The target is a bacterial ankyrin repeat domain-containing protein.

Target sequence: MNRTLVEDFVIYAHSDLDMTKKLLEREPMLINAMMDWGGGDWETALGGASHMGRKDIVGFLLEKGARIDIFCATMMGQLEAVRSFLTLQPKLIDSRGPHGFNLHFHAQLAGNEADRMVEYLQSIKRIELRPNPFAKPPSS

Starting antibody Fv, with heavy (H:) and light (L:) chains each numbered sequentially: VH: EVQLVESGGGLVQPGGSLRLSCAASGFRFRINLDNWVRQAPGKGLEWVSWITNFGGNTYYADSVKGRFTISRDNAKNSLSLQMNSLRDEDTAVYYCARSVFGYALFGMSVWGQGTTVTVSS VL: DIQMTQSPSSVSASVGDRVTITCRASQGIDEDLAWYQQKPGKAPKFLIYAADKLASGVPSRFSGSGSGTDFTLTISSLQPEDFATYYCLQSMGYAYTFGGGTKVEIK

Predicted complex (target, then binder):
């Protein structure tokens, strides 16, 4: 598979649903392709859409067979799925997704479920929360 | 080869307006957070505002909130700061700076050379 | 907003000296601290990120340490080109804040 094509697909999945659809139609095998950014920073299209909070792009990719992970489930506000992941693999609470973004970071993007998801994760491991700039900051 | 270049500085009277621009070049397409930072003559660095390159979220220092507006044109890869109701204390060199996300959020790794704004009657 | 208290405000030192600069955050910021060097008339230069990681091209005599609220920049053997003002920056909060700066001067 062409490295430039994988890179483009992963990048577009952060913000551009239409281009994500076009590239996937051209090359269906991109669905689970992984971009290596170096230094152990690996990312799929689903991973990019997840940490950007793009539920529309995540939904499309999942429908097309993207392999869901705990970071995506967290961003989507799927509390019972996240609980099941952590029951099966408790050390995932310490894990980092693409670019080093952890579960608590993804939880802030869960919309109406964000507070509940953050509260759940904090009950398992209490950390100092970094505000997520892609989640809407409080206005004054 | 990555570069940020500010423009639009100048002399303006109190109460006036000015628009700063920042052109970015040489960057690969990556997520980032763009900033304005200022430095008054003989003083330290003061963060002014940031904007995300996707999603358009913004945040402002209390000292400029309501008077300054940060914006971004992703097609032109350019950053702007609209400054209204300028005061003497807004006199500073204004830098644009880019935070590139990676191993957690970390500081502004790329800076422009600055553009000078002088607010004086 | 998270306040950053940087000390000392200035230090007078000779070439070869070990110089230590500190920043204290008003609340925990994990490792979300960067250090910058600024020479007169120039933009700040990125030195340290994530509290202890050296930016590309920065000499190994610079090091950072700390986590939580207390952070340190160390220059192990001061060189003539190191006379400058140094700033810390926290990027944990929505609003970012710099420390007040430390001017390193020739003795």
């Amino acid at each position: 598979m062409n490295r430039t094509l994988v890179e483009d697909f992963v990048i577009y999945a952060h913000s551009d649903l239409d281009m994500t659809k076009k590239l996937l139609e051209r090359e269906p095998m991109l669905i689970n392709a992984m971009m290596d950014w170096g230094g152990g920073d690996w990312e799929t299209a689903l991973g990019g859409a997840s940490h950007m909070g793009r539920k529309d792009i995540v939904g499309f990719l999942l429908e097309k067979g993207a392999r869901i992970d705990i970071f995506c489930a967290t961003m989507m506000g799927q509390l019972e799925a996240v609980r099941s992941f952590l029951t099966l693999q408790p050390k995932l609470i310490d894990s980092r997704g693409p670019h080093g973004f952890n579960l608590h970071f993804h939880a802030q993007l869960a919309g109406n479920e964000a507070d509940r998801m953050v509260e759940y994760l904090q009950s398992i491991k209490r950390i100092e929360l970094r505000p997520n700039p892609f989640a809407k900051p409080p206005s004054s | 080869e990555v570069q940020l270049v500010e423009s639009g500085g100048g002399l303006v009277q109190p109460g006036g307006s000015l628009r700063l621009s920042c052109a970015a070049s040489g960057f690969r397409f990556r997520i980032n957070l763009d900033n304005w930072v200022r430095q008054a003559p003989g003083k330290g660095l003061e963060w002014v505002s940031w904007i995300t390159n996707f999603g358009g979220n913004t945040y402002y220092a209390d000292s400029v909130k309501g008077r300054f507006t940060i914006s971004r044109d992703n097609a032109k890869n350019s950053l702007s700061l609209q400054m209204n109701s300028l005061r003497d204390e807004d006199t500073a060199v204004y830098y644009c700076a880019r935070s590139v996300f990676g191993y957690a959020l970390f500081g502004m790794s790329v800076w422009g050379q600055g553009t000078t704004v002088t607010v004086s009657s | 907003d998270i306040q950053m208290t940087q000390s000392p405000s200035s230090v007078s030192a000779s070439v070869g000296d070990r110089v230590t600069i500190t920043c204290r955050a008003s609340q925990g910021i994990d490792e979300d601290l960067a250090w910058y060097q600024q020479k007169p008339g120039k933009a700040p230069k990125f030195l340290i990120y994530a509290a202890d990681k050296l930016a590309s091209g920065v000499p190994s005599r610079f090091s950072g340490s700390g986590s939580g609220t207390d952070f340190t920049l160390t220059i192990s053997s001061l060189q003539p080109e190191d006379f400058a003002t140094y700033y810390c920056l926290q990027s944990m909060g929505y609003a970012y804040t710099f420390g007040g700066g430390t001017k390193v001067e020739i003795k």

All structures and binding outcomes described here are computed predictions, and none has been measured experimentally.

## Design 1: H:Ile31 and H:Leu105

The first design swaps H:isoleucine 31 to valine and H:leucine 105 to tyrosine. The isoleucine rests against target His14, while the leucine contacts target Pro133 and hydrogen-bonds through its backbone to Arg130. Together the swaps are predicted to be neutral, so the starting Fv remains the parent sequence. The valine adds target Met52 and Phe134, and the tyrosine trades the leucine's partners for Arg96, His99 and Gly100. Gains and losses may cancel.

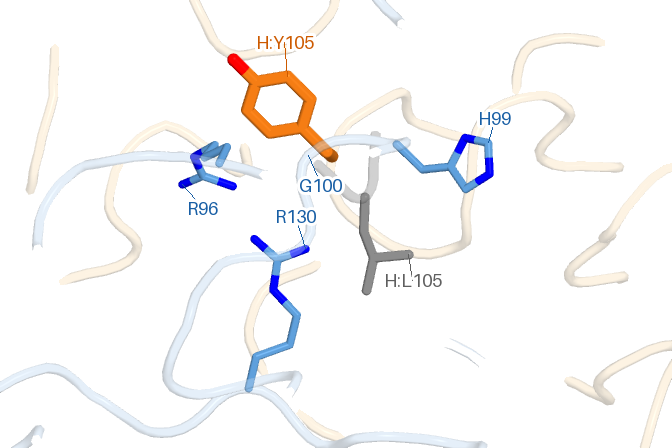
H:leucine 105 to tyrosine, with the old side chain (gray) overlaid on the new (orange) near target Arg96, His99, Gly100 and Arg130 (blue). In every panel, a dashed line is a polar contact in that particular model; some don't hold up in repeat predictions, and the text doesn't count them.

## Design 2: L:Met92

In CDR-L3, L:methionine 92 to phenylalanine replaces a side chain lying against target Glu128 and Arg130. The swap is predicted to be beneficial and enters the parent sequence. The ring keeps both contacts and adds target Leu129 and Pro131, probably because its flat face covers this loop better than a slender methionine does.

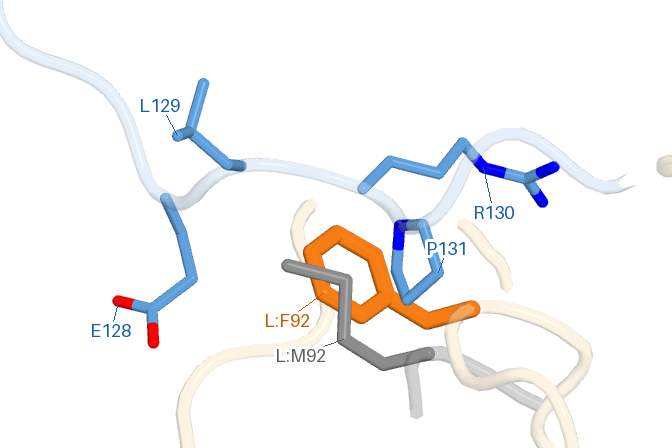
L:methionine 92 to phenylalanine, beside target Glu128 through Pro131.

## Design 3: H:Arg28 and H:Tyr103

This design combines H:arginine 28 to tyrosine with H:tyrosine 103 to histidine. The arginine forms a salt bridge with target Glu7, whereas H:Tyr103 only grazes target His99 and Gly100. The pair is predicted to be damaging and is dropped. H:Tyr28 still touches Glu7 but cannot pair with its charge, and H:His103 finds no stable partner. The lost salt bridge is a plausible cause, although neither swap is tested alone.

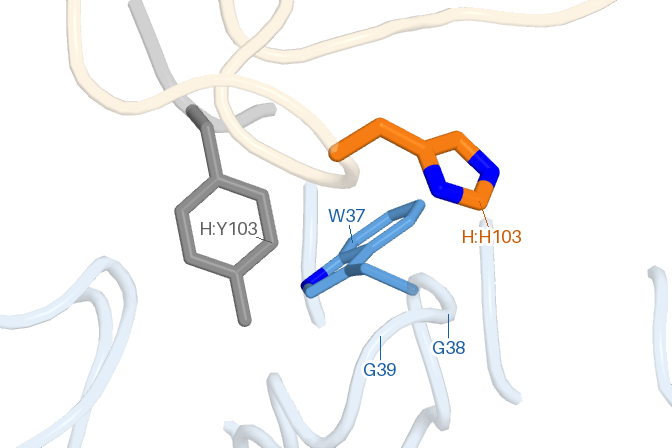
H:tyrosine 103 to histidine, overlaid on the new pose near target Trp37, Gly38 and Gly39.

## Design 4: H:Arg28 and L:Tyr94

Here H:arginine 28 to lysine alters the partner of target Glu7, and L:tyrosine 94 to arginine alters a contact with target Pro131. The combination is predicted to be tolerated, leaving the parent sequence unchanged. Lysine preserves the salt bridge, suggesting that either positive side chain serves. L:Arg94 touches target Pro131 and Pro137, and H:Ile31 gains target Phe134, without evident benefit.

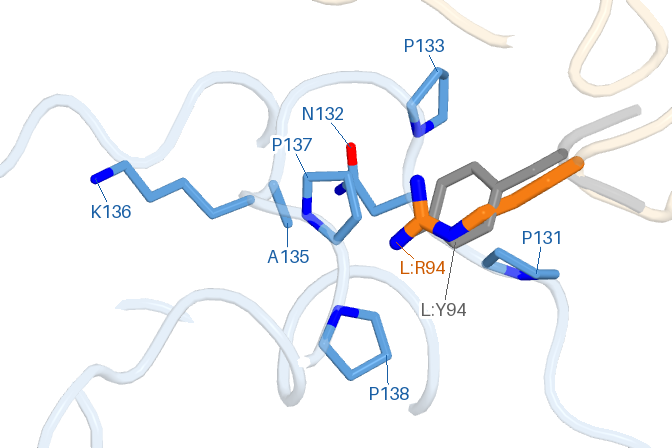
L:tyrosine 94 to arginine, with target residues including Pro131, Pro133 and Pro137.

## Design 5: L:Tyr94

The swap L:tyrosine 94 to glutamine removes the ring resting on target Pro131. It is predicted to be neutral and is not retained. Glutamine maintains that contact, so an aromatic ring seems unnecessary here. Elsewhere, H:Phe54 loses contact with target His14 and Ser15.

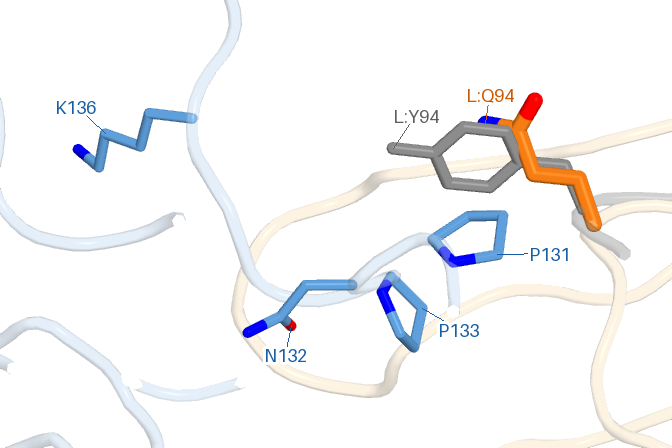
L:tyrosine 94 to glutamine, near target Pro131, Asn132, Pro133 and Lys136.

## Design 6: L:Phe92

Changing L:phenylalanine 92 to isoleucine replaces the ring that spans target Glu128 through Pro131. This is predicted to be deleterious, and phenylalanine stays. Isoleucine reaches only target Arg130, so its short, branched shape appears to cover too little of the loop. A new contact between H:Ile31 and target Phe134 does not compensate.

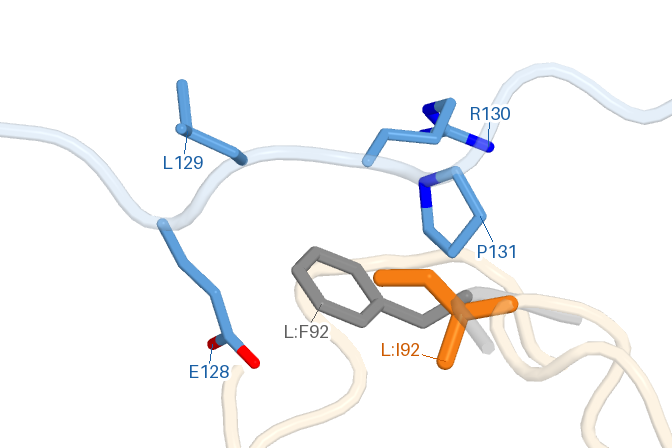
L:phenylalanine 92 to isoleucine, beside target Glu128 through Pro131.

## Design 7: H:Phe101

In CDR-H3, H:phenylalanine 101 to leucine changes a residue that just brushes target Trp37 and Asp41. The swap is predicted to be tolerated, and the parent sequence stands. Leucine settles against target His14 and His99, while H:Phe54 loses His14 and L:Asp32 gains packing against target Arg130. Contact seems to be redistributed with little net gain.

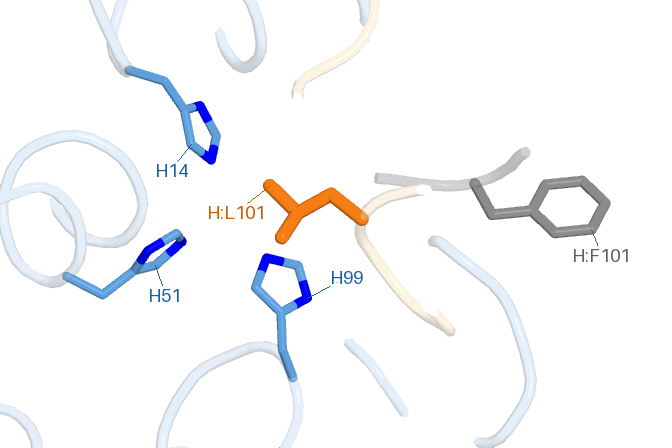
H:phenylalanine 101 to leucine, overlaid on the new pose near target His14, His51 and His99.

## Design 8: L:Tyr94

With L:tyrosine 94 to leucine, the side chain on target Pro131 changes again. Leucine is predicted to be advantageous and is carried forward. It contacts both Pro131 and Pro133 of the target, whose nonpolar rings may suit a compact aliphatic group better than tyrosine, arginine or glutamine. The pose also shifts, with H:Asn57 gaining packing against target Phe134 and H:Phe54 leaving target His14, so the effect may not be purely local.

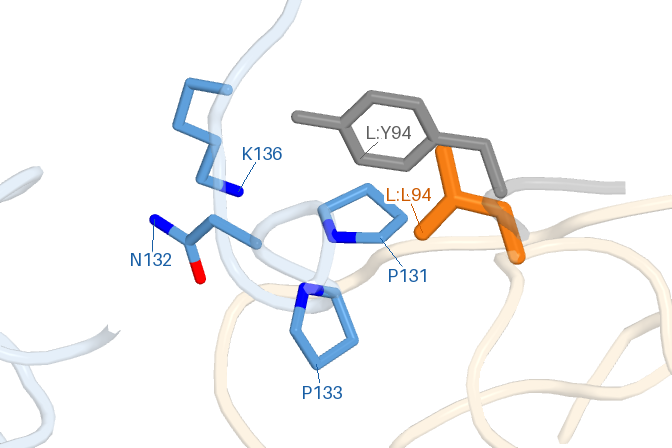
L:tyrosine 94 to leucine, near target Pro131, Asn132, Pro133 and Lys136.

## Design 9: H:Tyr103 and L:Glu31

This design pairs H:tyrosine 103 to proline with L:glutamate 31 to asparagine. The tyrosine has no consistent contact, and the glutamate forms a salt bridge with target Arg96. The pair is predicted to be beneficial, and both swaps join the parent sequence. Proline lies against target Trp37 and Asp41, while asparagine only skims Arg96. Further away, H:Phe29 reaches target Tyr12, H:Arg30 forms a salt bridge with target Glu7, and L:Gln27 hydrogen-bonds to target Glu128. These gains may outweigh the lost salt bridge, but neither swap can be credited separately.

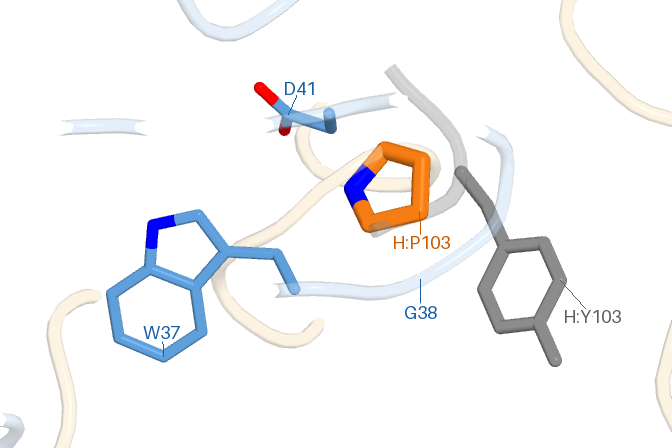
H:tyrosine 103 to proline, with target Trp37, Gly38 and Asp41.

## Design 10: H:Phe106 and L:Asp30

The swaps are H:phenylalanine 106 to tryptophan and L:aspartate 30 to serine. The phenylalanine sits among target Phe101, Arg130 and Pro133, and the aspartate forms a salt bridge with target Arg96. The result is predicted to be severely damaging and is discarded. Tryptophan keeps the same neighbours, but serine loses contact. H:Phe29 also leaves target Tyr12, and H:Asn57 loses its hydrogen bond to target Phe134. The missing charge, the bulkier ring or both could be responsible.

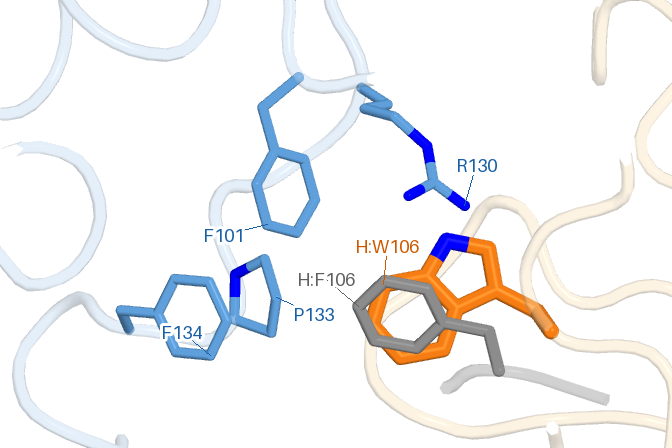
H:phenylalanine 106 to tryptophan, among target Phe101, Arg130, Pro133 and Phe134.

## Design 11: H:Gly102 and L:Asp32

Next, H:glycine 102 to tyrosine accompanies L:aspartate 32 to lysine. The glycine lightly touches target Trp37, Asp41 and His99, while the aspartate forms a salt bridge with target Arg130. These swaps are predicted to be strongly deleterious, and neither is kept. Lysine puts a positive charge against Arg130, probably turning attraction into repulsion. The bulk of the tyrosine, now against target Asp41, may also contribute, and H:Phe29 loses target Tyr12.

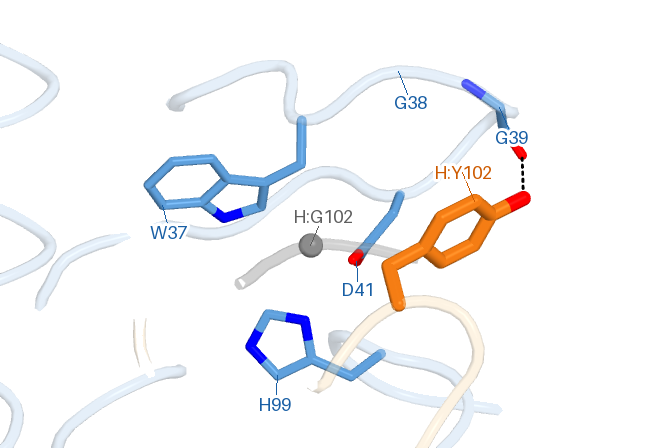
H:glycine 102 to tyrosine, with target residues including Trp37, Asp41 and His99.

## Design 12: H:Pro103

The swap H:proline 103 to glutamate replaces the residue lying against target Trp37 and Asp41. It is predicted to be neutral, so proline remains. Glutamate makes no lasting contact, which suggests that the proline's packing is dispensable. The gain in design 9 may therefore owe more to removing tyrosine or to L:Asn31.

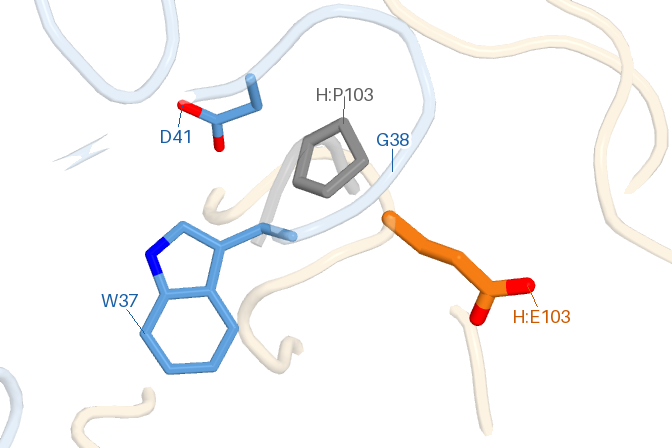
H:proline 103 to glutamate, with target Trp37, Gly38 and Asp41.

## Design 13: H:Asn57 and L:Phe92

Here H:asparagine 57 to aspartate joins L:phenylalanine 92 to proline. The asparagine hydrogen-bonds to the backbone of target Pro133, Phe134 and Ala135, and the phenylalanine covers Glu128 through Pro131. The pair is predicted to be highly damaging and is set aside. Aspartate, whose side chain lacks the amide's donor group, keeps only packing against Phe134, while proline scarcely reaches target Arg130. As the pose moves, H:Phe54 gains contacts at target His14 and Ser15, but H:Phe29, H:Phe101 and L:Gln27 lose interactions. Both swaps plausibly loosen the modelled hold on the same target loop.

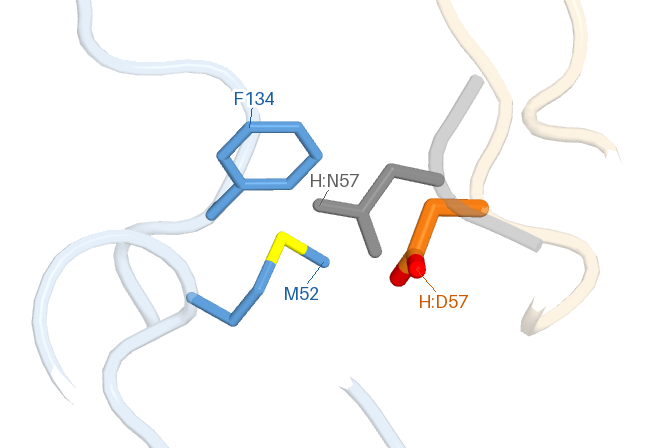
H:asparagine 57 to aspartate, overlaid on the new pose near target Met52 and Phe134.

## Design 14: L:Phe92

Changing L:phenylalanine 92 to tyrosine adds a hydroxyl to the ring covering target Glu128 through Pro131. The swap is predicted to be deleterious and is not adopted. Tyrosine hydrogen-bonds to the backbone of target Glu128 and Arg130, but it loses Pro131, and L:Gln27 loses its bond to Glu128. The new bonds may not repay these losses and the cost of taking the hydroxyl out of water.

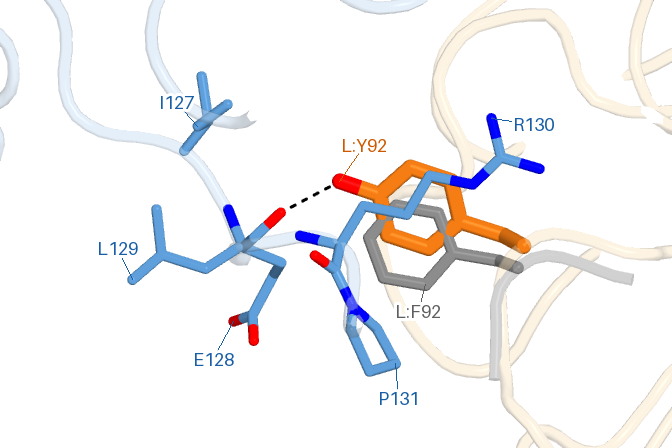
L:phenylalanine 92 to tyrosine, beside target Ile127 through Pro131.

## What the predictions favor

The best sequence is that of design 9, which carries H:Pro103, L:Asn31, L:Phe92 and L:Leu94. Together these swaps are predicted to be highly advantageous over the start, and the interface is modelled with confidence.

Final sequence: VH: EVQLVESGGGLVQPGGSLRLSCAASGFRFRINLDNWVRQAPGKGLEWVSWITNFGGNTYYADSVKGRFTISRDNAKNSLSLQMNSLRDEDTAVYYCARSVFGPALFGMSVWGQGTTVTVSS VL: DIQMTQSPSSVSASVGDRVTITCRASQGIDNDLAWYQQKPGKAPKFLIYAADKLASGVPSRFSGSGSGTDFTLTISSLQPEDFATYYCLQSFGLAYTFGGGTKVEIK

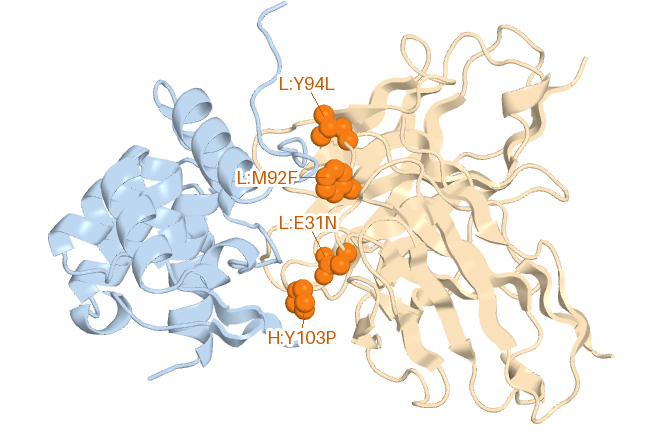
The final complex, with the target pale blue, the binder pale orange and side chains that differ from the start as orange spheres.

The predictions favor a binder that closely follows the target loop from Glu128 to Ala135. The clearest evidence, from single swaps, supports an unsubstituted aromatic ring at L:92 and a compact aliphatic side chain at L:94. Methionine, isoleucine and tyrosine all fall short of L:Phe92. Along the same loop, H:Trp50 and H:Phe106 supply aromatic packing, and the amide of H:Asn57 bonds to the target backbone.

Paired swaps suggest, less directly, keeping complementary charges: L:Asp30 opposite target Arg96, L:Asp32 opposite target Arg130, and arginine or lysine at H:28 opposite target Glu7. There is more freedom at H:101, which accepts leucine, and at H:103, which accepts glutamate. The combinations most to be avoided remove or reverse the charge of L:Asp30 or L:Asp32 while enlarging a CDR-H3 residue, or give up both the H:Asn57 amide and the L:Phe92 ring.